Editing a nanobody against a MalT-like TPR protein

The starting design is a 113-residue nanobody that sits against the helices of a MalT-like TPR region domain-containing protein from Allomeiothermus silvanus, using framework residues as well as all three CDR loops.

Target sequence: MKAAQTLQKALRLLERGQWNSALEELRLAIHYAGRENDLVTEVQARVALGGALLSAPFASMQQGSRALPLREARIQLEQALKLAAGLEDQDLVRAEVSRAHELLGALPQT

Starting nanobody: EVQLVESGGGVVQPGGSLRLSCVASRIIYNIKFMAWYRQTPGNQRDWLATIKRSGSTDYADSVKGRFTVSRDNAKNTVYLQMNSLRPEDTALYYCRDSDNGYWGQGTLVTVSS

Predicted starting complex, target first:
């Protein structure tokens, strides 16, 4: 499936530290997952994107630019949890749900 | 987040045309993937077309050659031009901010024979 293949490519890019390319492939994986109705891959890709947006290379950005990645990360993680809650077999994304909660817990509270 | 409002749905004869609009509450230029989907009762939403921020497009095989997606960033609007409509195109049509997973309320298209 194109979504799952694109996600795997994105994850390899993250492992190699190719952040800009990885973000692009993650957004593409999310897009393909939506068109394929592949909810499991969509959850996985959105959690990976949320995590990537919060990673150390983004934390070195100026304070003004940091606000946009943090806002997007929150959106991606919350949407992933919403999708996960609607799955018939939620065990398929248990690790991603745990990761999303962990990442959201690390964000500033308001 | 973005609010999306679809319009332009209605009743049309087979072979007819309709143009759907999707107006966004915020600037859509920063949204990389805007998409159109449709849904019939009891079924999943089916992807139809995507337009990237760059203007490049992609289509489901079932609508390629008949449907055209476009965007007007100045009006914060995405369009779906539907030609050569068939009874099988009868559905509730949704606009989507695919980047963030936001949906509009849908606009109904009925193609009656």
């Amino acid at each position: 499936m194109k979504a799952a293949q694109t996600l795997q490519k994105a994850l390899r890019l993250l492992e190699r530290g190719q952040w800009n390319s990885a973000l692009e492939e993650l957004r593409l994986a999310i897009h393909y997952a939506g068109r394929e109705n592949d909810l499991v891959t969509e959850v996985q890709a959105r959690v990976a994107l949320g995590g990537a947006l919060l990673s150390a290379p983004f934390a070195s950005m100026q304070q003004g630019s940091r606000a946009l990645p943090l806002r997007e990360a929150r959106i991606q993680l919350e949407q992933a949890l919403k999708l996960a809650a609607g799955l018939e077999d939620q065990d398929l994304v248990r690790a991603e749900v745990s990761r999303a909660h962990e990442l959201l817990g690390a964000l500033p509270q308001t | 987040e973005v609010q999306l409002v679809e319009s332009g749905g209605g009743v049309v004869q087979p072979g007819g045309s309709l143009r759907l609009s999707c107006v966004a509450s915020r600037i859509i230029y920063n949204i990389k993937f805007m998409a159109w989907y449709r849904q019939t009762p009891g079924n999943q939403r089916d992807w139809l077309a995507t337009i990237k921020r760059s203007g490049s497009t992609d289509y489901a095989d079932s609508v390629k050659g008949r449907f055209t997606v476009s965007r007007d960033n100045a009006k914060n609007t995405v369009y779906l031009q539907m030609n050569s409509l068939r009874p099988e195109d009868t559905a509730l049509y949704y606009c989507r901010d695919s980047d963030n997973g936001y949906w509009g309320q849908g606009t109904l298209v009925t193609v009656s024979s």

Numbering runs sequentially along each chain, without an antibody scheme. The binder's CDR1 meets target Glu24, Leu28 and His31, its CDR2 and framework cover target His31, Gly34, Arg35 and Asn37, and its CDR3 reaches target Glu42, Arg46, Ile75, Gln76 and Gln79. All structures and binding outcomes here are computed, not measured. Each variant edits the template, meaning the best binder so far.

R96W and N100G change CDR3, where Arg96 forms a salt bridge with target Glu42 and Asn100 touches target Ile75 and Gln79. This variant is predicted to underperform the template badly. No reliable pose emerges, and losing the salt bridge is one plausible cause.

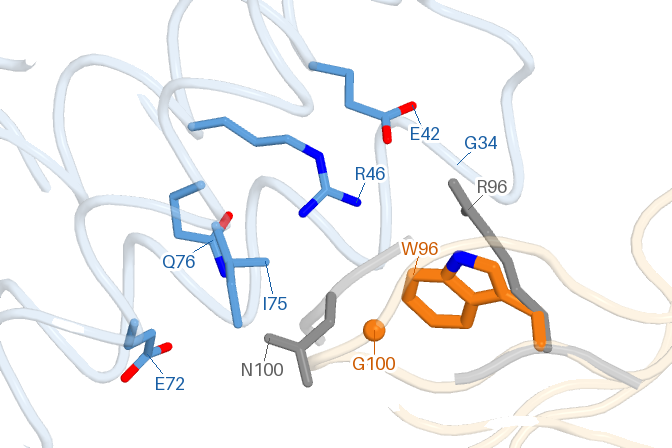
R96W and N100G overlaid on the template's pose near target Glu42, Arg46 and Ile75, with old side chains gray, new ones orange and target residues blue. In every panel, a dashed line is a polar contact in that particular model; only those that persist from model to model count as bonds in the text.

D99W and N100Y put aromatics where the binder's backbone hydrogen-bonds to target Arg46, Gln76 and Gln79. Predicted affinity declines steeply. The placement is uncertain, but two large rings may crowd the loop.

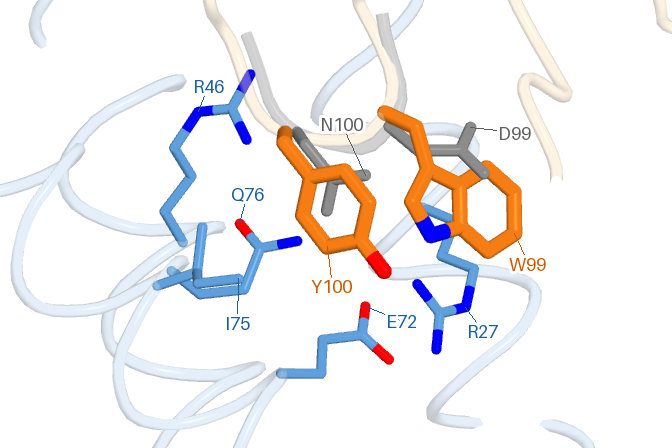
D99W and N100Y near target Arg46, Ile75 and Gln76.

F33Y, S98P and G101S alter the ring lying against target Leu28 and His31, a serine whose backbone bonds to target Arg46, and a glycine grazing target Arg46 and Gln79. They make for a far worse predicted binder, with no settled pose. Proline could distort CDR3, though its effect isn't isolated.

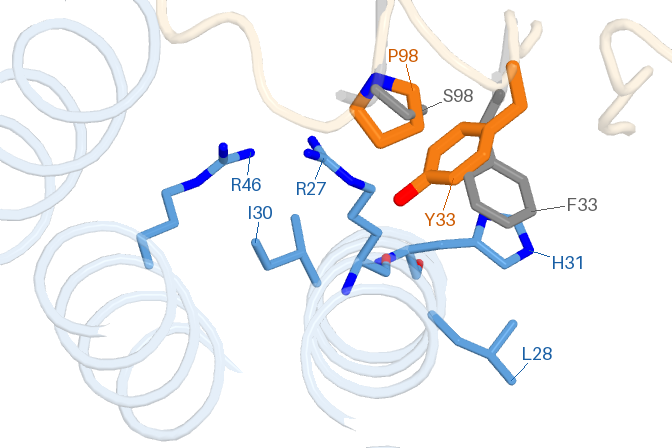
F33Y and S98P overlaid on the template's pose near target Leu28, His31 and Arg46.

R26Y, F33L and G101V remove a positive charge near target Arg71, shrink the side chain on target Leu28 and His31, and enlarge the glycine near target Gln79. Expect much looser binding. Without a dependable pose, contacts can't explain why.

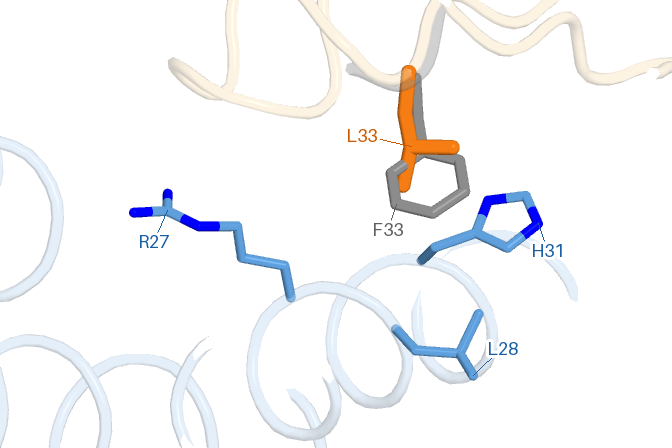
F33L overlaid on the template's pose beside target Arg27, Leu28 and His31.

S98Y and D99Y replace two residues whose backbones bond to target Arg46. The variant is predicted to fall far short of the template. It has no clear placement, and paired aromatics may again be too bulky.

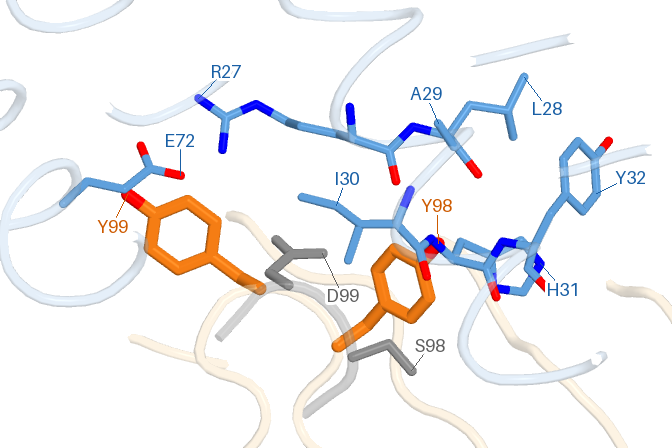
S98Y and D99Y overlaid on the template's pose near target Arg27, Ile30 and His31.

F33Q and R96Q swap the ring on target Leu28 and His31 and the bridge to target Glu42 for neutral amides. Computed affinity drops sharply. The pose is unresolved, plausibly because packing and charge pairing go together.

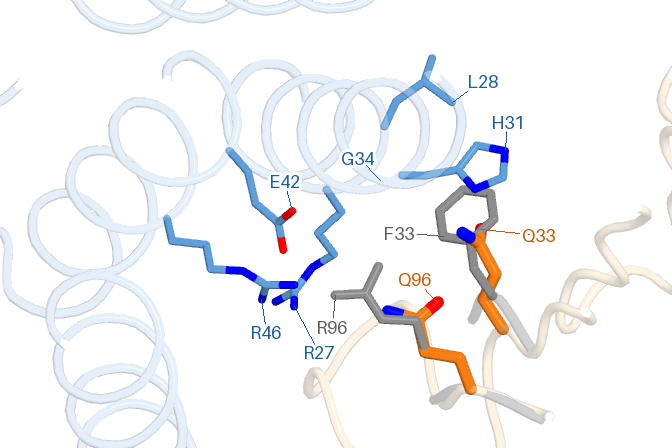
F33Q and R96Q overlaid on the template's pose near target His31 and Glu42.

R96G and D99E remove the side chain paired with target Glu42 and lengthen the acid beside target Arg46 and Gln76. The modelled result is a much worse binder, with no trustworthy pose. Losing the binder's arginine is again a suspect.

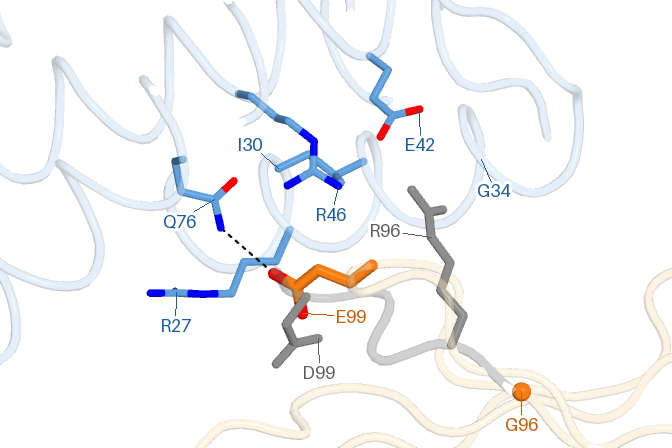
R96G and D99E near target Glu42, Arg46 and Gln76.

F33R, R96S and D99E change residues touching target His31, Glu42 and Arg46, respectively. Binding is predicted to be far looser. New contacts can't be assigned, but both the aromatic ring and the bridging charge are gone.

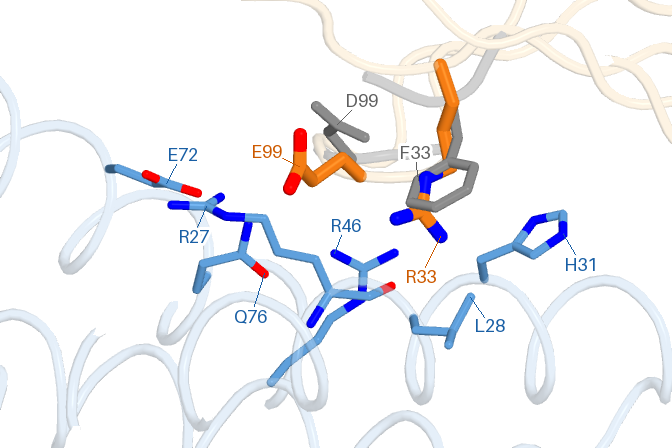
F33R and D99E overlaid on the template's pose near target Arg27, His31 and Arg46.

F33R, S98D and Y102T edit the ring on target Leu28 and His31, the serine bonded to target Arg46, and a tyrosine brushing target Ile75 and Gln79. This binder is expected to trail the template widely. Its pose is unclear, though an arginine at binder position 33 might be repelled by target Arg27.

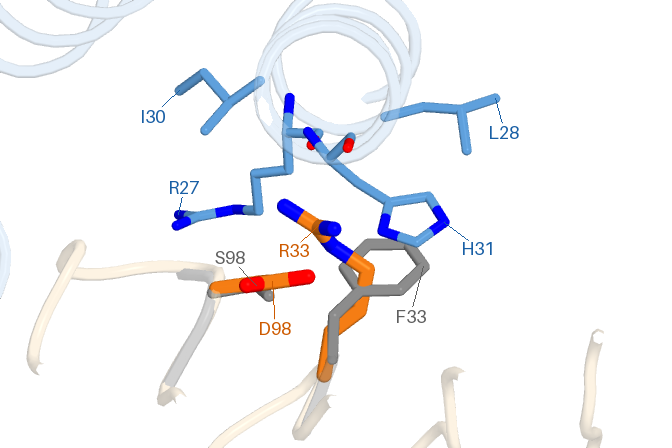
F33R and S98D overlaid on the template's pose near target Arg27 and His31.

R26N, T50S and S98V affect residues beside target Arg71, His31 and Arg46, respectively. Predicted affinity falls heavily, and no convincing pose is found. Lost threonine packing or a branched side chain in CDR3 could be responsible.

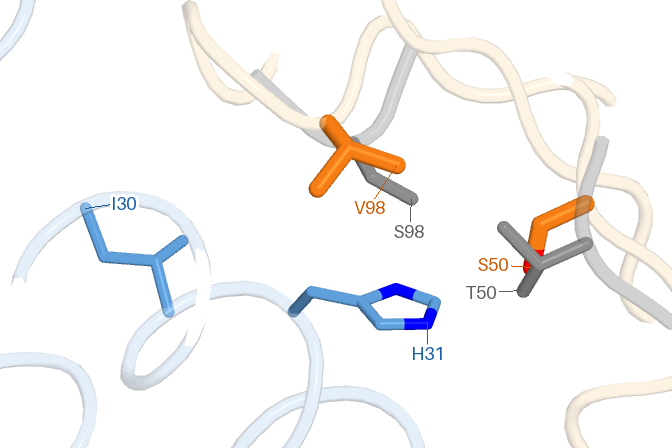
T50S and S98V beside target Ile30 and His31.

F33L and T50S trim two side chains resting on target His31, the first also touching target Leu28. They make for a far weaker predicted binder. The new leucine keeps target His31 but loses Leu28, the serine only skims His31, and binder Arg26 is no longer near target Arg71. Thinner packing on this helix is the likely cost.

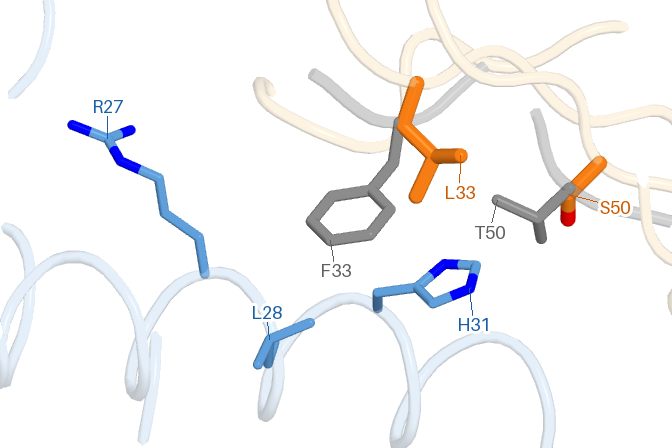
F33L and T50S beside target Arg27, Leu28 and His31.

D58S and Y102G remove a salt bridge to target Arg35 and light contact with target Ile75 and Gln79. Expect a much looser complex. The pose is uncertain, so either the missing bridge or a floppier CDR3 could matter.

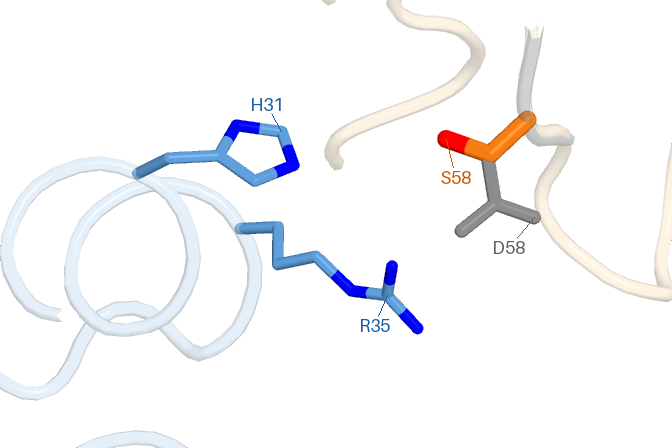
D58S overlaid on the template's pose near target His31 and Arg35.

K52E and R53S replace two basic CDR2 residues that make no consistent target contact. The variant is predicted to outbind the template and takes its place. Neither new residue makes a steady contact either, so direct interactions don't explain the gain. A less positive binder may suit this arginine-rich target face.

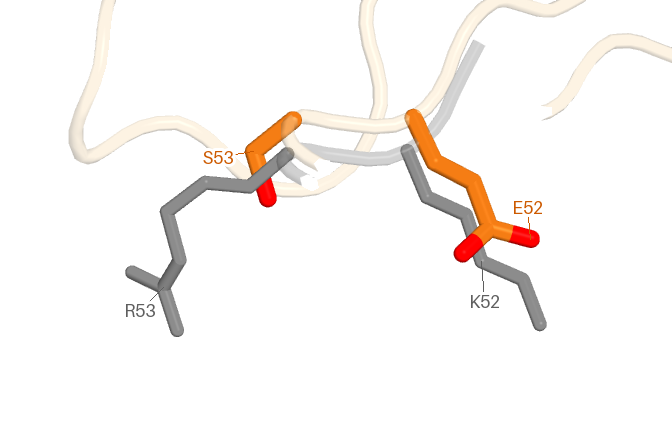
K52E and R53S, with no target residue close enough to draw.

N30I, S98D and D99L change a CDR1 residue with no steady contact and the CDR3 pair whose backbone bonds to target Arg46 and Gln76. Predicted affinity improves, and all three edits join the template. The backbone bonds persist, binder Asp98 adds a hydrogen bond to target His31, and binder Leu99 nestles against target Arg27 and Ile30. The binder's own Ile30 still has no steady partner. The added polar and nonpolar contacts probably help, though no edit is isolated, and S98D also appeared in a much poorer variant alongside F33R and Y102T.

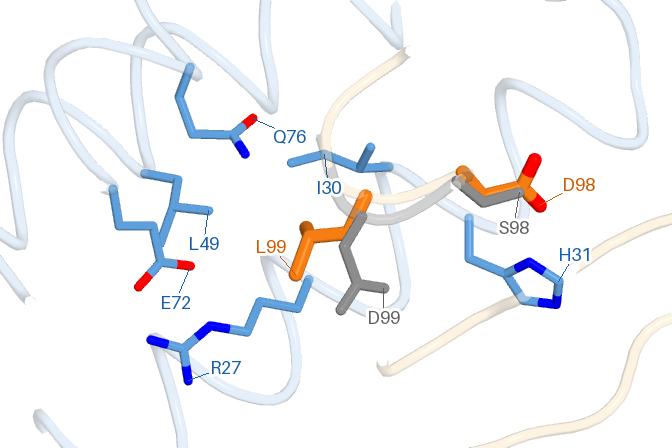
S98D and D99L near target Arg27, Ile30, His31 and Gln76.

T50S and L99W shorten the threonine on target His31 and enlarge the leucine on target Arg27 and Ile30. The prediction is a much worse binder that can't be placed reliably. Both serine and tryptophan have accompanied losses at these positions before, so either may fit poorly.

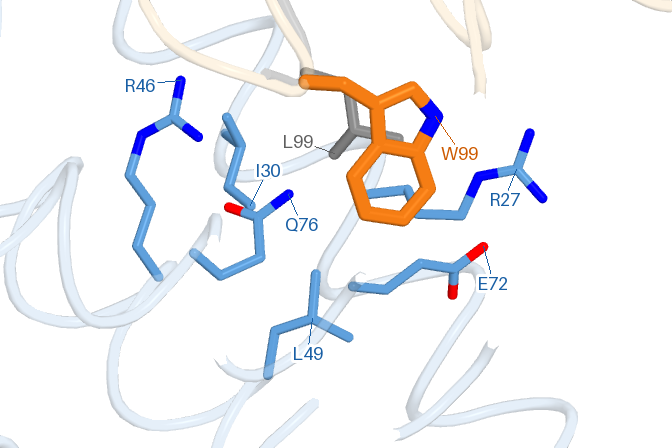
L99W near target Arg27, Ile30 and Arg46.

F33L, G101R and Y102F alter the ring now covering target Arg27, Leu28 and His31, plus two residues grazing target Gln79. Expect far looser binding. No firm pose emerges, but reduced packing or a new positive charge near target Arg46 could contribute.

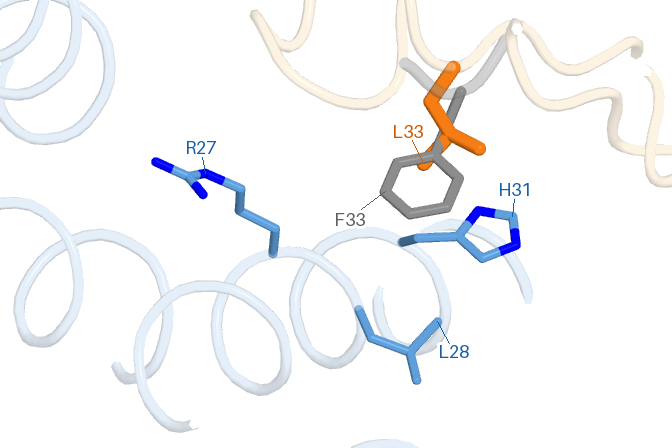
F33L overlaid on the template's pose against target Arg27, Leu28 and His31.

D98E and Y102M lengthen the acid bonded to target His31 and replace the tyrosine brushing target Ile75 and Gln79. The variant is predicted to underperform the template by a wide margin. Binder Glu98 keeps the backbone bond to target Arg46 but loses the hydrogen bond to His31, while binder Met102 makes no lasting contact. The extra methylene probably misplaces the carboxylate.

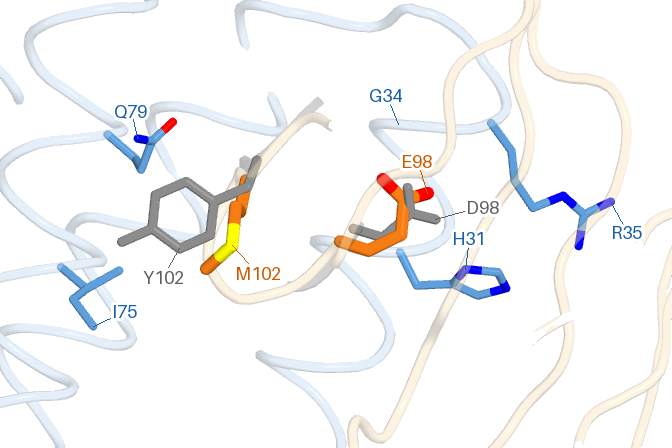
D98E and Y102M near target His31, Ile75 and Gln79.

Y29S and Y102R replace tyrosines in light contact with the target, the first at Arg71 and the second at Ile75 and Gln79. Computed affinity improves, and both edits are kept. Binder Ser29 has no steady contact, and binder Arg102 only grazes target Gln79. Nearby, binder Gly101 gains a backbone hydrogen bond to target Gln79, while binder Asn100 stops packing against target Ile75. A small CDR3 rearrangement may account for the benefit.

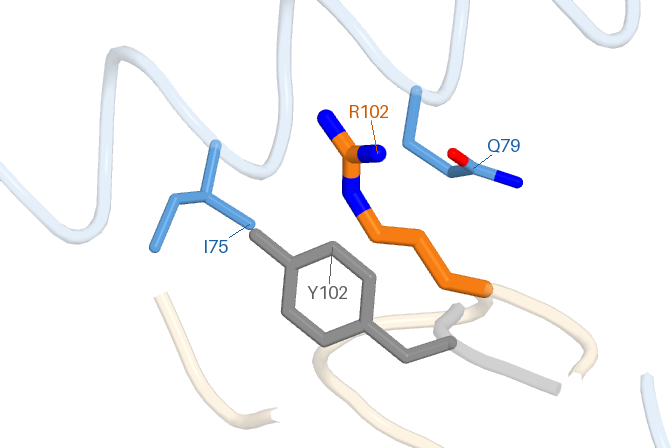
Y102R beside target Ile75 and Gln79.

The best design overall carries Y29S, N30I, K52E, R53S, S98D, D99L and Y102R. It is predicted to bind far better than the starting nanobody, and its interface is modelled with confidence.

Final nanobody: EVQLVESGGGVVQPGGSLRLSCVASRIISIIKFMAWYRQTPGNQRDWLATIESSGSTDYADSVKGRFTVSRDNAKNTVYLQMNSLRPEDTALYYCRDDLNGRWGQGTLVTVSS

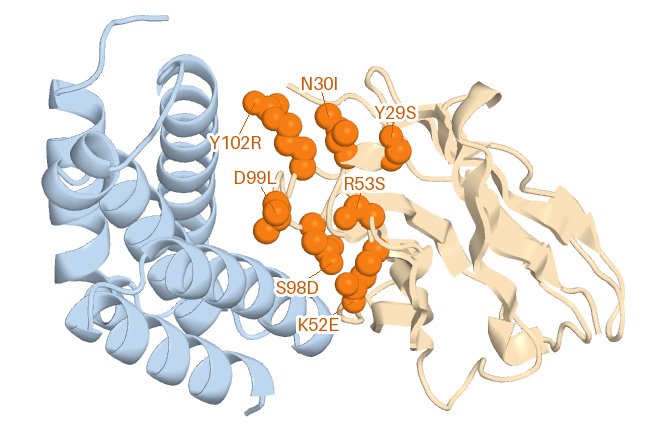
The whole final complex, with the target pale blue, the binder pale orange and side chains that differ from the start as orange spheres.

The predictions favor a binder that surrounds target His31 with Phe33, Thr50 and a short hydrogen-bonding acid at position 98, and sets a medium hydrophobic residue, Leu99, against target Arg27 and Ile30. Binder Lys32, Asp58 and Arg96 supply complementary charges for target Glu24, Arg35 and Glu42. The binder's framework residues Tyr37, Gln44 and Trp47 add packing, and its CDR3 backbone bonds to target Arg46, Gln76 and Gln79. Less positive charge at binder positions 52 and 53 also appears helpful.

The predictions disfavor replacing binder Phe33, Thr50, Arg96 or Gly101, lengthening Asp98, or putting large aromatics at positions 98 to 100. Every variant combines edits, so these are patterns across variants rather than isolated effects.